# Editing a nanobody against BtuD

The target was the cobalamin import ATP-binding protein BtuD.

Target sequence: MIFSLNNASYSYDGKKNVFENISFSLKKGETLCILGPNGIGKSTLIKCIANVFKLKNGTILIGNKNISSMSRTEVAQRIGYVPQADMSVFSFSILDFVLLGRAPHLPFFSSPSEKDIIIAENAIINVGISHLMDRPVTEISGGEKQLALIARALAQEPDILLLDEPTSHLDFGNQVRILNLIDKLSRQGTSVIMSTHYPDHAFMSQKNVAIMLENDFIAQGTAEEVITKENMSLAYGIEVAIDHVSSVKRKVCLPL

Starting nanobody, numbered sequentially along the chain: EVQLVESGGGLVQPGGSLRLSCTTSTSDRPIIMDGWYRQAPGKQRELVASIFFGIKIKYADSMKGRFTISRDNARNTVFLEMNNLTTEDTAVYYCNAIPLSGSLELYQYWGQGTQVTVSS

Predicted complex (target, then binder):
Amino acid sequence: MIFSLNNASYSYDGKKNVFENISFSLKKGETLCILGPNGIGKSTLIKCIANVFKLKNGTILIGNKNISSMSRTEVAQRIGYVPQADMSVFSFSILDFVLLGRAPHLPFFSSPSEKDIIIAENAIINVGISHLMDRPVTEISGGEKQLALIARALAQEPDILLLDEPTSHLDFGNQVRILNLIDKLSRQGTSVIMSTHYPDHAFMSQKNVAIMLENDFIAQGTAEEVITKENMSLAYGIEVAIDHVSSVKRKVCLPL
Amino acid sequence: EVQLVESGGGLVQPGGSLRLSCTTSTSDRPIIMDGWYRQAPGKQRELVASIFFGIKIKYADSMKGRFTISRDNARNTVFLEMNNLTTEDTAVYYCNAIPLSGSLELYQYWGQGTQVTVSS
């Protein structure tokens, strides 16, 4: 396993848990999609895995190493975190922005080497924005900014890519572009953990899905096993139709 | 915890010079970017100059040739030398620093600001 979370719990105040007893593991190149309504604790769980928050109980293993024995720099070499929130806008080029992902690999106040620049350039090419490489980050769209954020995380050369609601606040075309990129990265051997509140984005990932509700995972499995009428009623309080659409060869989730 | 301490602001006549300094205290995190911003009354905060990875310098176009940014890496101190000042340079000048975080979330830390006033 490239990643393991064992009996994890977290509480902001030490009293009421946001989640408890969550366990899962991930093999190299696997994707887990954490599905659930907004406000249920998905971002909190992602931040715990990213080592932004410290678990109340449980363990996180990256390969065979416990995250608690790792420095902040060592974690940043293994985990590429793509947050939901927009960062402050810098007057730097896309290349400079993506180069920030090399910082965990550099000594204090060193410049990026030619190797680091090549890694950043390759990450930019991989997400499909090479034509924007010299463009200021202030002059690109929200969808292009999301791709640049993913490229920055890839420049870290992580074992695991964490994406917190990577499709939120994007138009339909950009949502599809992001989901297609995630699928491409998974096929290239990148392990991915992403969150979403959209059931169809979980179907489009066509990987492992966990539904987070209340303070636990209520179901884990393939998207087809997990995204059912019963589970959508439990999680979202609505009635849905789930049908196979032959033209795209997958199930879709439609409100009634 | 990150703390930024600014100094060097004050009142100066047009054509004069000032040197601002800012020391960033942190126990064990490298600073990946730091520099200076300014904000005139009723205007947006704007970049003056920044240093990326301790060596790549960027200046706002309006400061061409008048302002110089530099660093003392051993002291974690960034300087802004401001020459040939005009009344349009009157603003609160803020030191800014971004330390390395384990998750690469870019947390910007700001000083409280130092007033620069250019008046005859």
């Amino acid at each position: 396993m490239i990643f393991s979370l064992n009996n994890a719990s977290y509480s902001y105040d030490g009293k009421k848990n946001v989640f408890e007893n969550i366990s899962f593991s991930l093999k190299k190149g696997e994707t887990l999609c954490i599905l659930g309504p907004n406000g249920i604790g998905k971002s909190t769980l992602i931040k715990c895995i990213a080592n932004v928050f410290k678990l109340k109980n449980g363990t996180i293993l990256i390969g065979n190493k416990n995250i608690s024995s790792m420095s902040r720099t060592e974690v940043a070499q293994r985990i590429g975190y793509v947050p939901q929130a927009d960062m402050s806008v810098f007057s730097f080029s896309i290349l400079d922005f993506v180069l920030l992902g090399r910082a965990p690999h550099l000594p204090f106040f060193s410049s990026p080497s030619e190797k680091d620049i090549i890694i950043a350039e390759n990450a930019i090419i991989n997400v499909g924005i090479s034509h924007l490489m010299d463009r200021p980050v202030t002059e690109i769209s929200g969808g292009e900014k999301q791709l640049a954020l993913i490229a920055r995380a890839l420049a870290q050369e992580p074992d695991i890519l964490l994406l917190d609601e990577p499709t939120s606040h994007l138009d339909f075309g950009n949502q599809v572009r992001i989901l297609n990129l995630i699928d491409k990265l998974s096929r290239q051997g990148t392990s991915v953990i992403m969150s979403t509140h959209y059931p169809d984005h979980a179907f489009m990932s066509q990987k492992n899905v966990a539904i987070m509700l209340e303070n636990d995972f209520i179901a884990q499995g393939t998207a087809e096993e997990v995204i059912t009428k019963e589970n959508m009623s439990l999680a979202y309080g609505i009635e849905v139709a789930i049908d196979h659409v032959s033209s795209v060869k997958r199930k879709v989730c439609l409100p009634l | 915890e990150v703390q930024l301490v600014e100094s060097g602001g004050g009142l100066v006549q047009p054509g004069g010079s000032l040197r601002l300094s800012c020391t960033t205290s942190t126990s064990d995190r490298p600073i990946i970017m730091d520099g200076w911003y300014r904000q005139a009354p009723g205007k947006q905060r704007e970049l003056v100059a920044s240093i990326f990875f301790g060596i790549k310098i960027k200046y706002a176009d309006s400061m061409k040739g008048r302002f110089t940014i530099s660093r003392d890496n051993a002291r974690n101190t960034v300087f802004l030398e401001m020459n040939n000042l005009t009344t349009e340079d009157t603003a609160v000048y803020y030191c800014n620093a971004i330390p390395l975080s384990g998750s690469l979330e870019l947390y910007q830390y700001w000083g409280q600001g130092t007033q620069v006033t250019v008046s005859s």

Every structure and outcome here was computed, and statements about binding rest on predicted interfaces rather than measurements.

## Isoleucine 31 to valine, serine 50 to threonine

In the starting design, the first template, Ile31 of CDR1 rested against BtuD Phe109, and Ser50 of CDR2 grazed BtuD Phe92. The modelled interface was essentially unchanged, and the template stood. Threonine still only grazed Phe92, while the shorter valine lost steady contact, suggesting that Ile31 had contributed little.

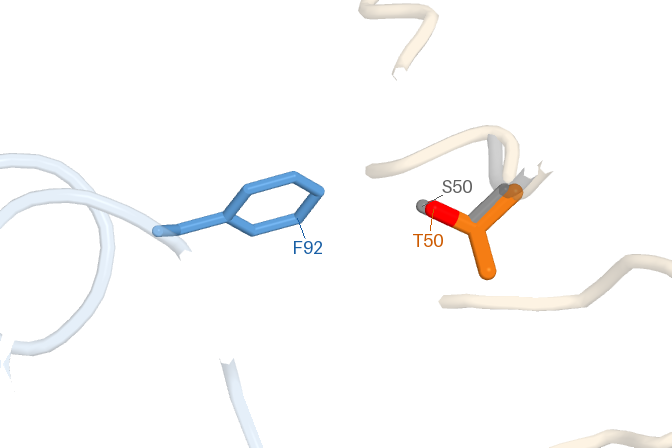
Serine 50 to threonine beside BtuD Phe92, with the old side chain gray, the new one orange and target residues blue. Throughout, dashed lines are the polar contacts of just the one model drawn; the description keeps to bonds found in a majority of the models.

## Aspartate 28 to asparagine, phenylalanine 53 to glycine, lysine 58 to arginine, leucine 100 to aspartate

The binder's Phe53 lay against BtuD Leu99, Ala103, Leu106 and Pro112, and its Leu100, in CDR3, against BtuD Ala103 and Pro104. Asp28 brushed the target's Phe108, while Lys58 touched its Phe92 and hydrogen-bonded to its Ser91 backbone.

The modelled interface deteriorated sharply, and the candidate was dropped. It could not be placed reliably on the target. Removing a ring and putting a charge against nonpolar surface were both plausible causes.

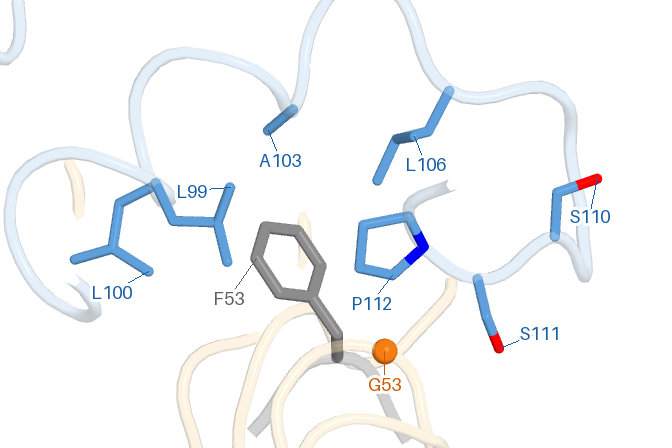
Phenylalanine 53 to glycine, with BtuD Leu99, Ala103, Leu106 and Pro112.

## Isoleucine 32 to lysine, leucine 104 to histidine

Ile32 lightly touched BtuD Leu100 and Ala103. The binder's Leu104 met the target's Gly101, Pro104 and Gln156, and its backbone hydrogen-bonded to BtuD Arg152.

The template remained, because the modelled interface deteriorated. The candidate's pose was too uncertain to interpret, though both edits brought polar groups to sites that may prefer hydrocarbon.

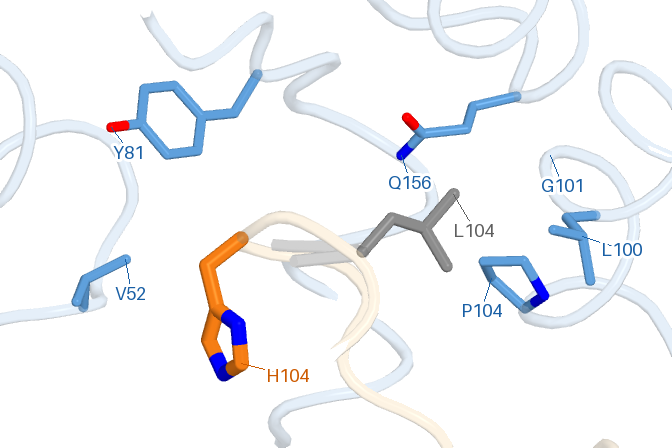
Leucine 104 to histidine, laid onto the template's pose, with BtuD Gly101, Pro104 and Gln156.

## Proline 30 to arginine

Pro30 of CDR1 sat against BtuD Phe108. With this single edit the modelled interface improved, and the candidate became the template.

Arginine kept that contact and hydrogen-bonded to the backbone of BtuD Pro107 and Ser110. Its long side chain and several hydrogen-bond donors probably suited the loop's exposed carbonyls, outweighing the loss of the bond made by the binder's Lys58.

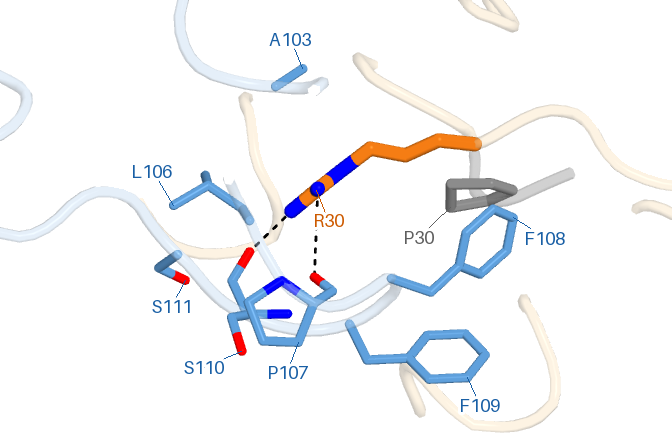
Proline 30 to arginine, with BtuD Pro107, Phe108 and Ser110.

## Aspartate 28 to tyrosine, leucine 104 to glutamine

In the new template, Asp28 formed a salt bridge with BtuD Arg72, and Leu104 lay against BtuD Arg152 and Gln156. A large deterioration of the modelled interface ruled this candidate out.

Tyrosine touched Arg72 but could not pair with its charge. Glutamine kept Gln156 but lost both the packing and the backbone hydrogen bond with Arg152. Either loss could have been responsible.

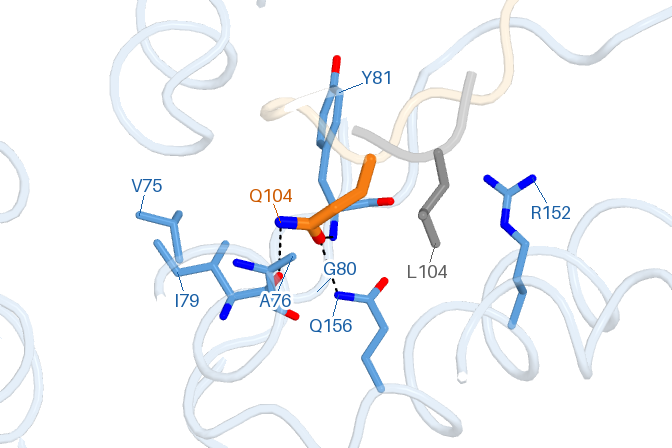
Leucine 104 to glutamine, with BtuD Arg152 and Gln156.

## Phenylalanine 52 to arginine

Phe52 of CDR2 nestled among BtuD Phe90, Phe92, Asp96 and Leu100. The modelled interface deteriorated greatly, and the edit was discarded.

Arginine formed a salt bridge with Asp96 but lost both target phenylalanines, and the binder shifted. A charge pair apparently could not replace close nonpolar packing.

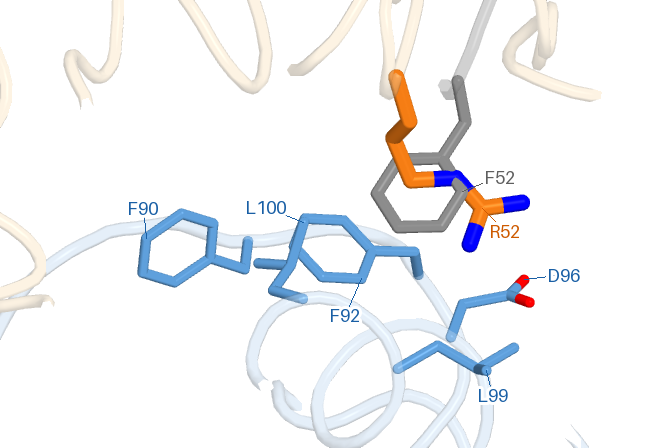
Phenylalanine 52 to arginine, with BtuD Phe90, Phe92, Asp96 and Leu100.

## Arginine 29 to lysine, phenylalanine 53 to leucine, serine 103 to glycine, leucine 106 to alanine

Phe53 covered the target's patch around Leu99 and Pro112, and the binder's Leu106 touched BtuD Phe90 and Leu100. Ser103 met BtuD Tyr81, while Arg29 skimmed BtuD Arg72 and Phe108.

This candidate was rejected after the modelled interface deteriorated markedly. The pose moved, Leu53 missed BtuD Leu99 and Leu100, and Ala106 traded its partners for BtuD Pro83. Lys29 and Gly103 made little contact. The smaller side chains probably left too much nonpolar surface uncovered.

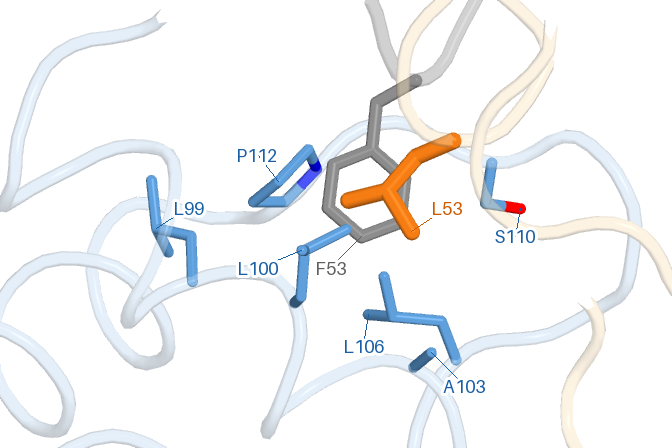
Phenylalanine 53 to leucine, with BtuD Leu99, Leu100, Ala103, Leu106 and Pro112.

## Serine 103 to leucine, glutamine 108 to glutamate

In CDR3, Ser103 touched BtuD Tyr81 and Gln108 touched BtuD Val89. The modelled interface improved, and both edits entered the template.

Leucine reached the target's Val52, a natural nonpolar partner, and glutamate lay against its Phe90 without forming a salt bridge. The binder's Leu106 also gained BtuD Phe92. Added packing may explain the gain, but neither edit was tested alone.

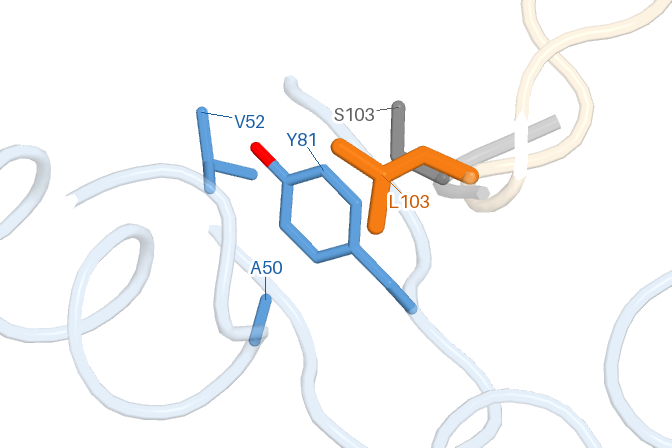
Serine 103 to leucine, with BtuD Ala50, Val52 and Tyr81.

## Methionine 33 to glutamine, phenylalanine 53 to tryptophan

Met33 leaned on BtuD Phe92. Phe53 touched BtuD Leu99, Leu100, Ala103, Leu106 and Pro112, with a bond from its backbone to BtuD Ser111. Together the edits improved the modelled interface and were carried forward.

Tryptophan preserved those contacts and added a hydrogen bond to the BtuD Ser110 backbone, something a phenyl ring cannot offer. Glutamine only brushed Phe92. The indole was the more obvious explanation, although its share was not isolated.

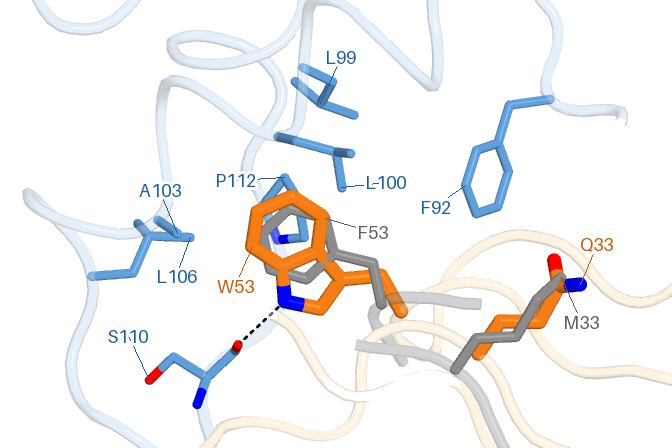
Phenylalanine 53 to tryptophan and methionine 33 to glutamine, with BtuD Phe92, Leu99, Leu100, Ser110 and Pro112.

## Serine 101 to asparagine

Ser101 of CDR3 had no consistent partner on the target. The modelled interface held about level, and serine stayed. Asparagine found no partner either, and the loss of Arg30's bond to BtuD Ser110 had no evident cost.

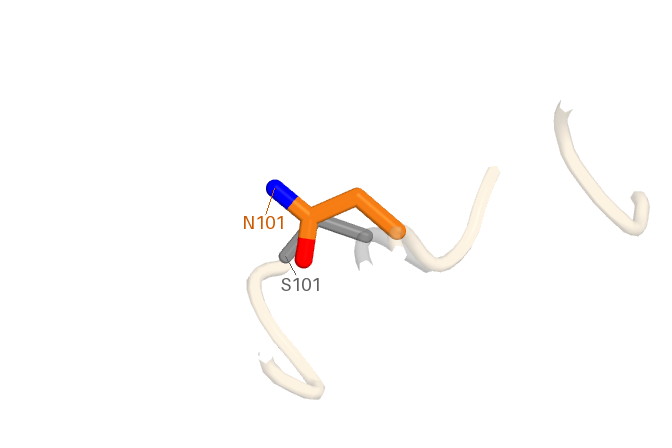
Serine 101 to asparagine, with no target residue near enough to draw.

## Aspartate 28 to isoleucine, phenylalanine 52 to aspartate, leucine 100 to methionine, tyrosine 107 to phenylalanine

Phe52 touched BtuD Phe92, Asp96 and Leu100, the last also a partner of the binder's Leu100. Asp28 and Tyr107 grazed the target's Phe108 and Phe90, respectively.

The modelled interface deteriorated severely, leaving the template in place. Asp52 lost the ring's packing and sat near the like charge of Asp96, a likely source of repulsion. Ile28 and Met100 made only glancing contacts, Phe107 made no steady one, and Trp53 lost both hydrogen bonds.

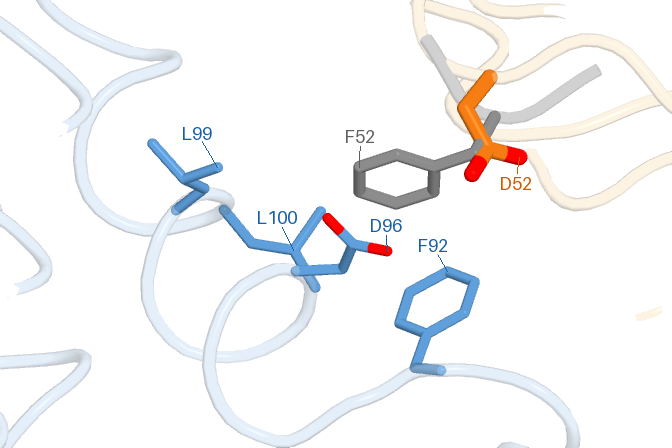
Phenylalanine 52 to aspartate, with BtuD Phe92, Asp96 and Leu100.

## Isoleucine 32 to valine, phenylalanine 52 to isoleucine, leucine 103 to tyrosine, leucine 104 to arginine

Ile32 and Phe52 shared BtuD Leu100, with Phe52 also touching BtuD Phe92 and Asp96. Leu103 met the target's Val52, and Leu104 its Arg152 and Gln156.

Here the modelled interface deteriorated, and no edit was kept. Val32 added Phe92, and Tyr103 spread across the target from Arg72 to Pro104, hydrogen-bonding to its Thr73. However, Ile52 retained only Asp96, and Arg104 left its site for BtuD Tyr81. Those losses probably outweighed the new contacts.

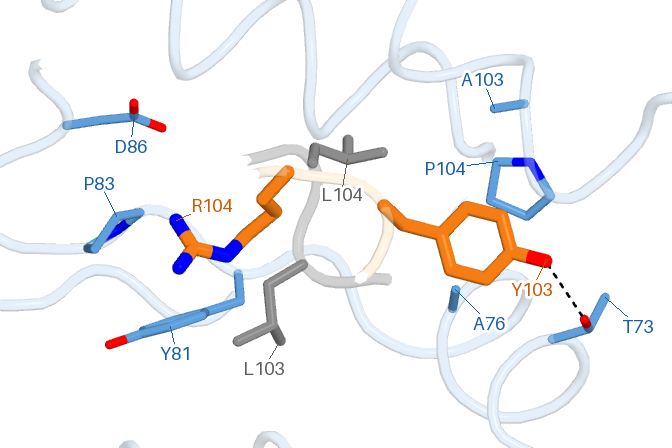
Leucine 103 to tyrosine and leucine 104 to arginine, with BtuD Thr73, Ala76, Tyr81 and Pro104.

## Phenylalanine 52 to leucine, tryptophan 53 to leucine, isoleucine 98 to tryptophan, glutamate 108 to leucine

Phe52 and Trp53 covered the target from Phe92 to Pro112, while Ile98 and Glu108 flanked BtuD Phe90. The result was a steep deterioration of the modelled interface, and the template was retained.

In a shifted pose, Leu52 kept its predecessor's partners, Trp98 added BtuD Leu100, and Leu108 moved to BtuD Val89. Leu53 held only BtuD Leu100 and Pro112 and lost both hydrogen bonds, making it a likely contributor.

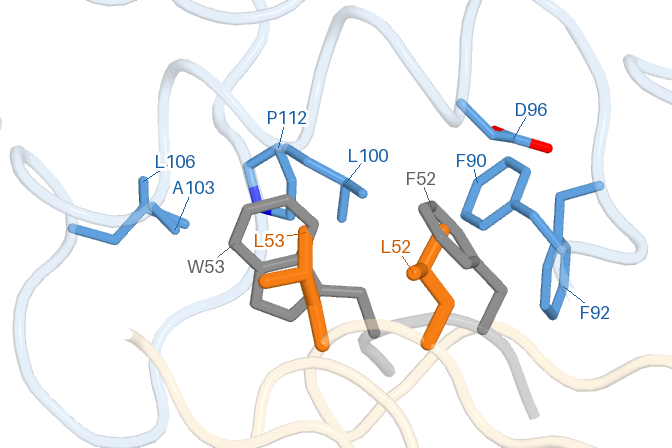
Tryptophan 53 to leucine and phenylalanine 52 to leucine, with BtuD Phe90, Phe92, Leu100 and Pro112.

## Phenylalanine 52 to tryptophan

Phe52 still lay against BtuD Phe92, Asp96 and Leu100. Enlarging the ring caused the modelled interface to deteriorate, so phenylalanine stayed.

Tryptophan exchanged the target's Leu100 for its Leu99, and the binder's Ile55 lost BtuD Pro112. The site seemed to select for shape as well as aromatic character.

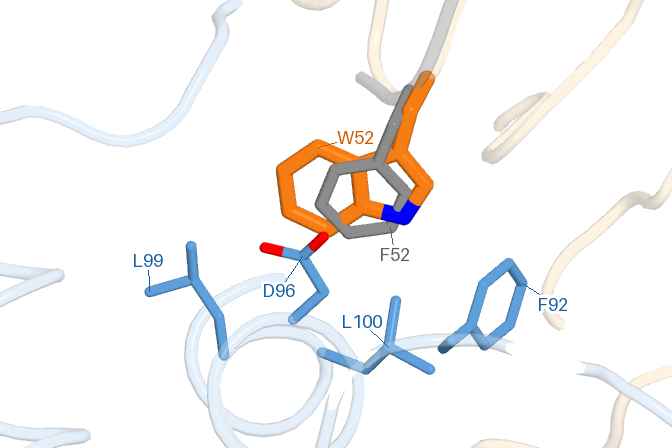
Phenylalanine 52 to tryptophan, with BtuD Phe92, Asp96, Leu99 and Leu100.

## Isoleucine 32 to valine, proline 99 to leucine, leucine 100 to isoleucine, glycine 102 to aspartate

The binder's Ile32 and Leu100 both touched BtuD Leu100. Pro99 had no steady partner, and Gly102 skimmed BtuD Ala76. The modelled interface improved, and all four edits were adopted.

Val32 and Ile100 preserved their contact, while Leu99 remained without a partner. Asp102 settled against BtuD Arg72, a favorable charge match, although no salt bridge appeared. The binder's Asn76, Ile98 and Leu104 gained BtuD Phe109, Phe92 and Pro104, respectively. No single edit could be credited.

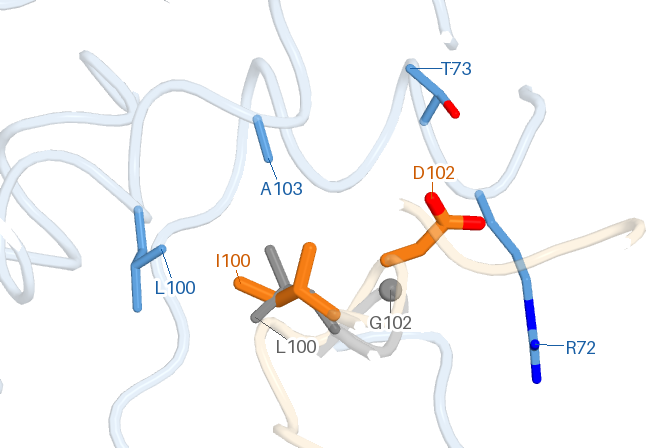
Leucine 100 to isoleucine and glycine 102 to aspartate, with BtuD Arg72, Thr73, Leu100 and Ala103.

## What the predictions favored

That candidate was the best overall, with a confidently modelled interface greatly improved over the start.

Final sequence: EVQLVESGGGLVQPGGSLRLSCTTSTSDRRIVQDGWYRQAPGKQRELVASIFWGIKIKYADSMKGRFTISRDNARNTVFLEMNNLTTEDTAVYYCNAILISDLLELYEYWGQGTQVTVSS

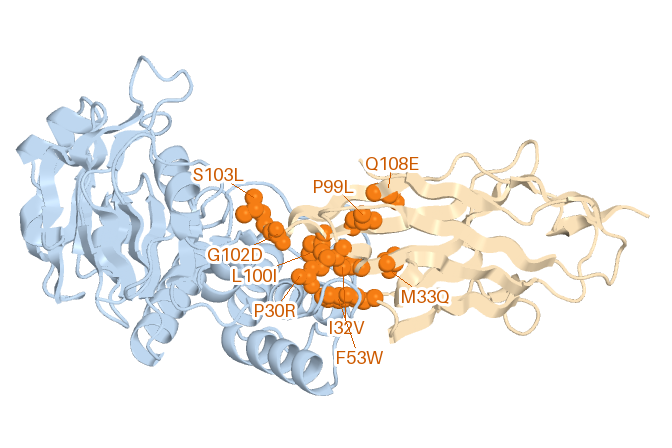
The final complex, with BtuD pale blue, the nanobody pale orange and side chains that differ from the start as orange spheres.

The predictions favored an aromatic pair in CDR2: phenylalanine at 52 against BtuD Phe92 and Leu100, and tryptophan at 53 across the neighboring nonpolar patch, bonded to the loop backbone. Arginine at binder position 30, donating hydrogen bonds to the target's backbone, was the only edit shown to help on its own.

Around this core, the favored design used aliphatic side chains at 32, 98, 100, 103, 104 and 106. Its Lys56 paired with BtuD Asp96 and its Asp102 lay by BtuD Arg72, though neither was tested alone. Positions 31, 50 and 101 tolerated conservative edits.

The predictions argued against charge or extra bulk at 52 and, from combined edits only, against shrinking 53 or replacing Leu104 with a polar residue. Polar contacts were favored where they supplemented the nonpolar packing and left it intact.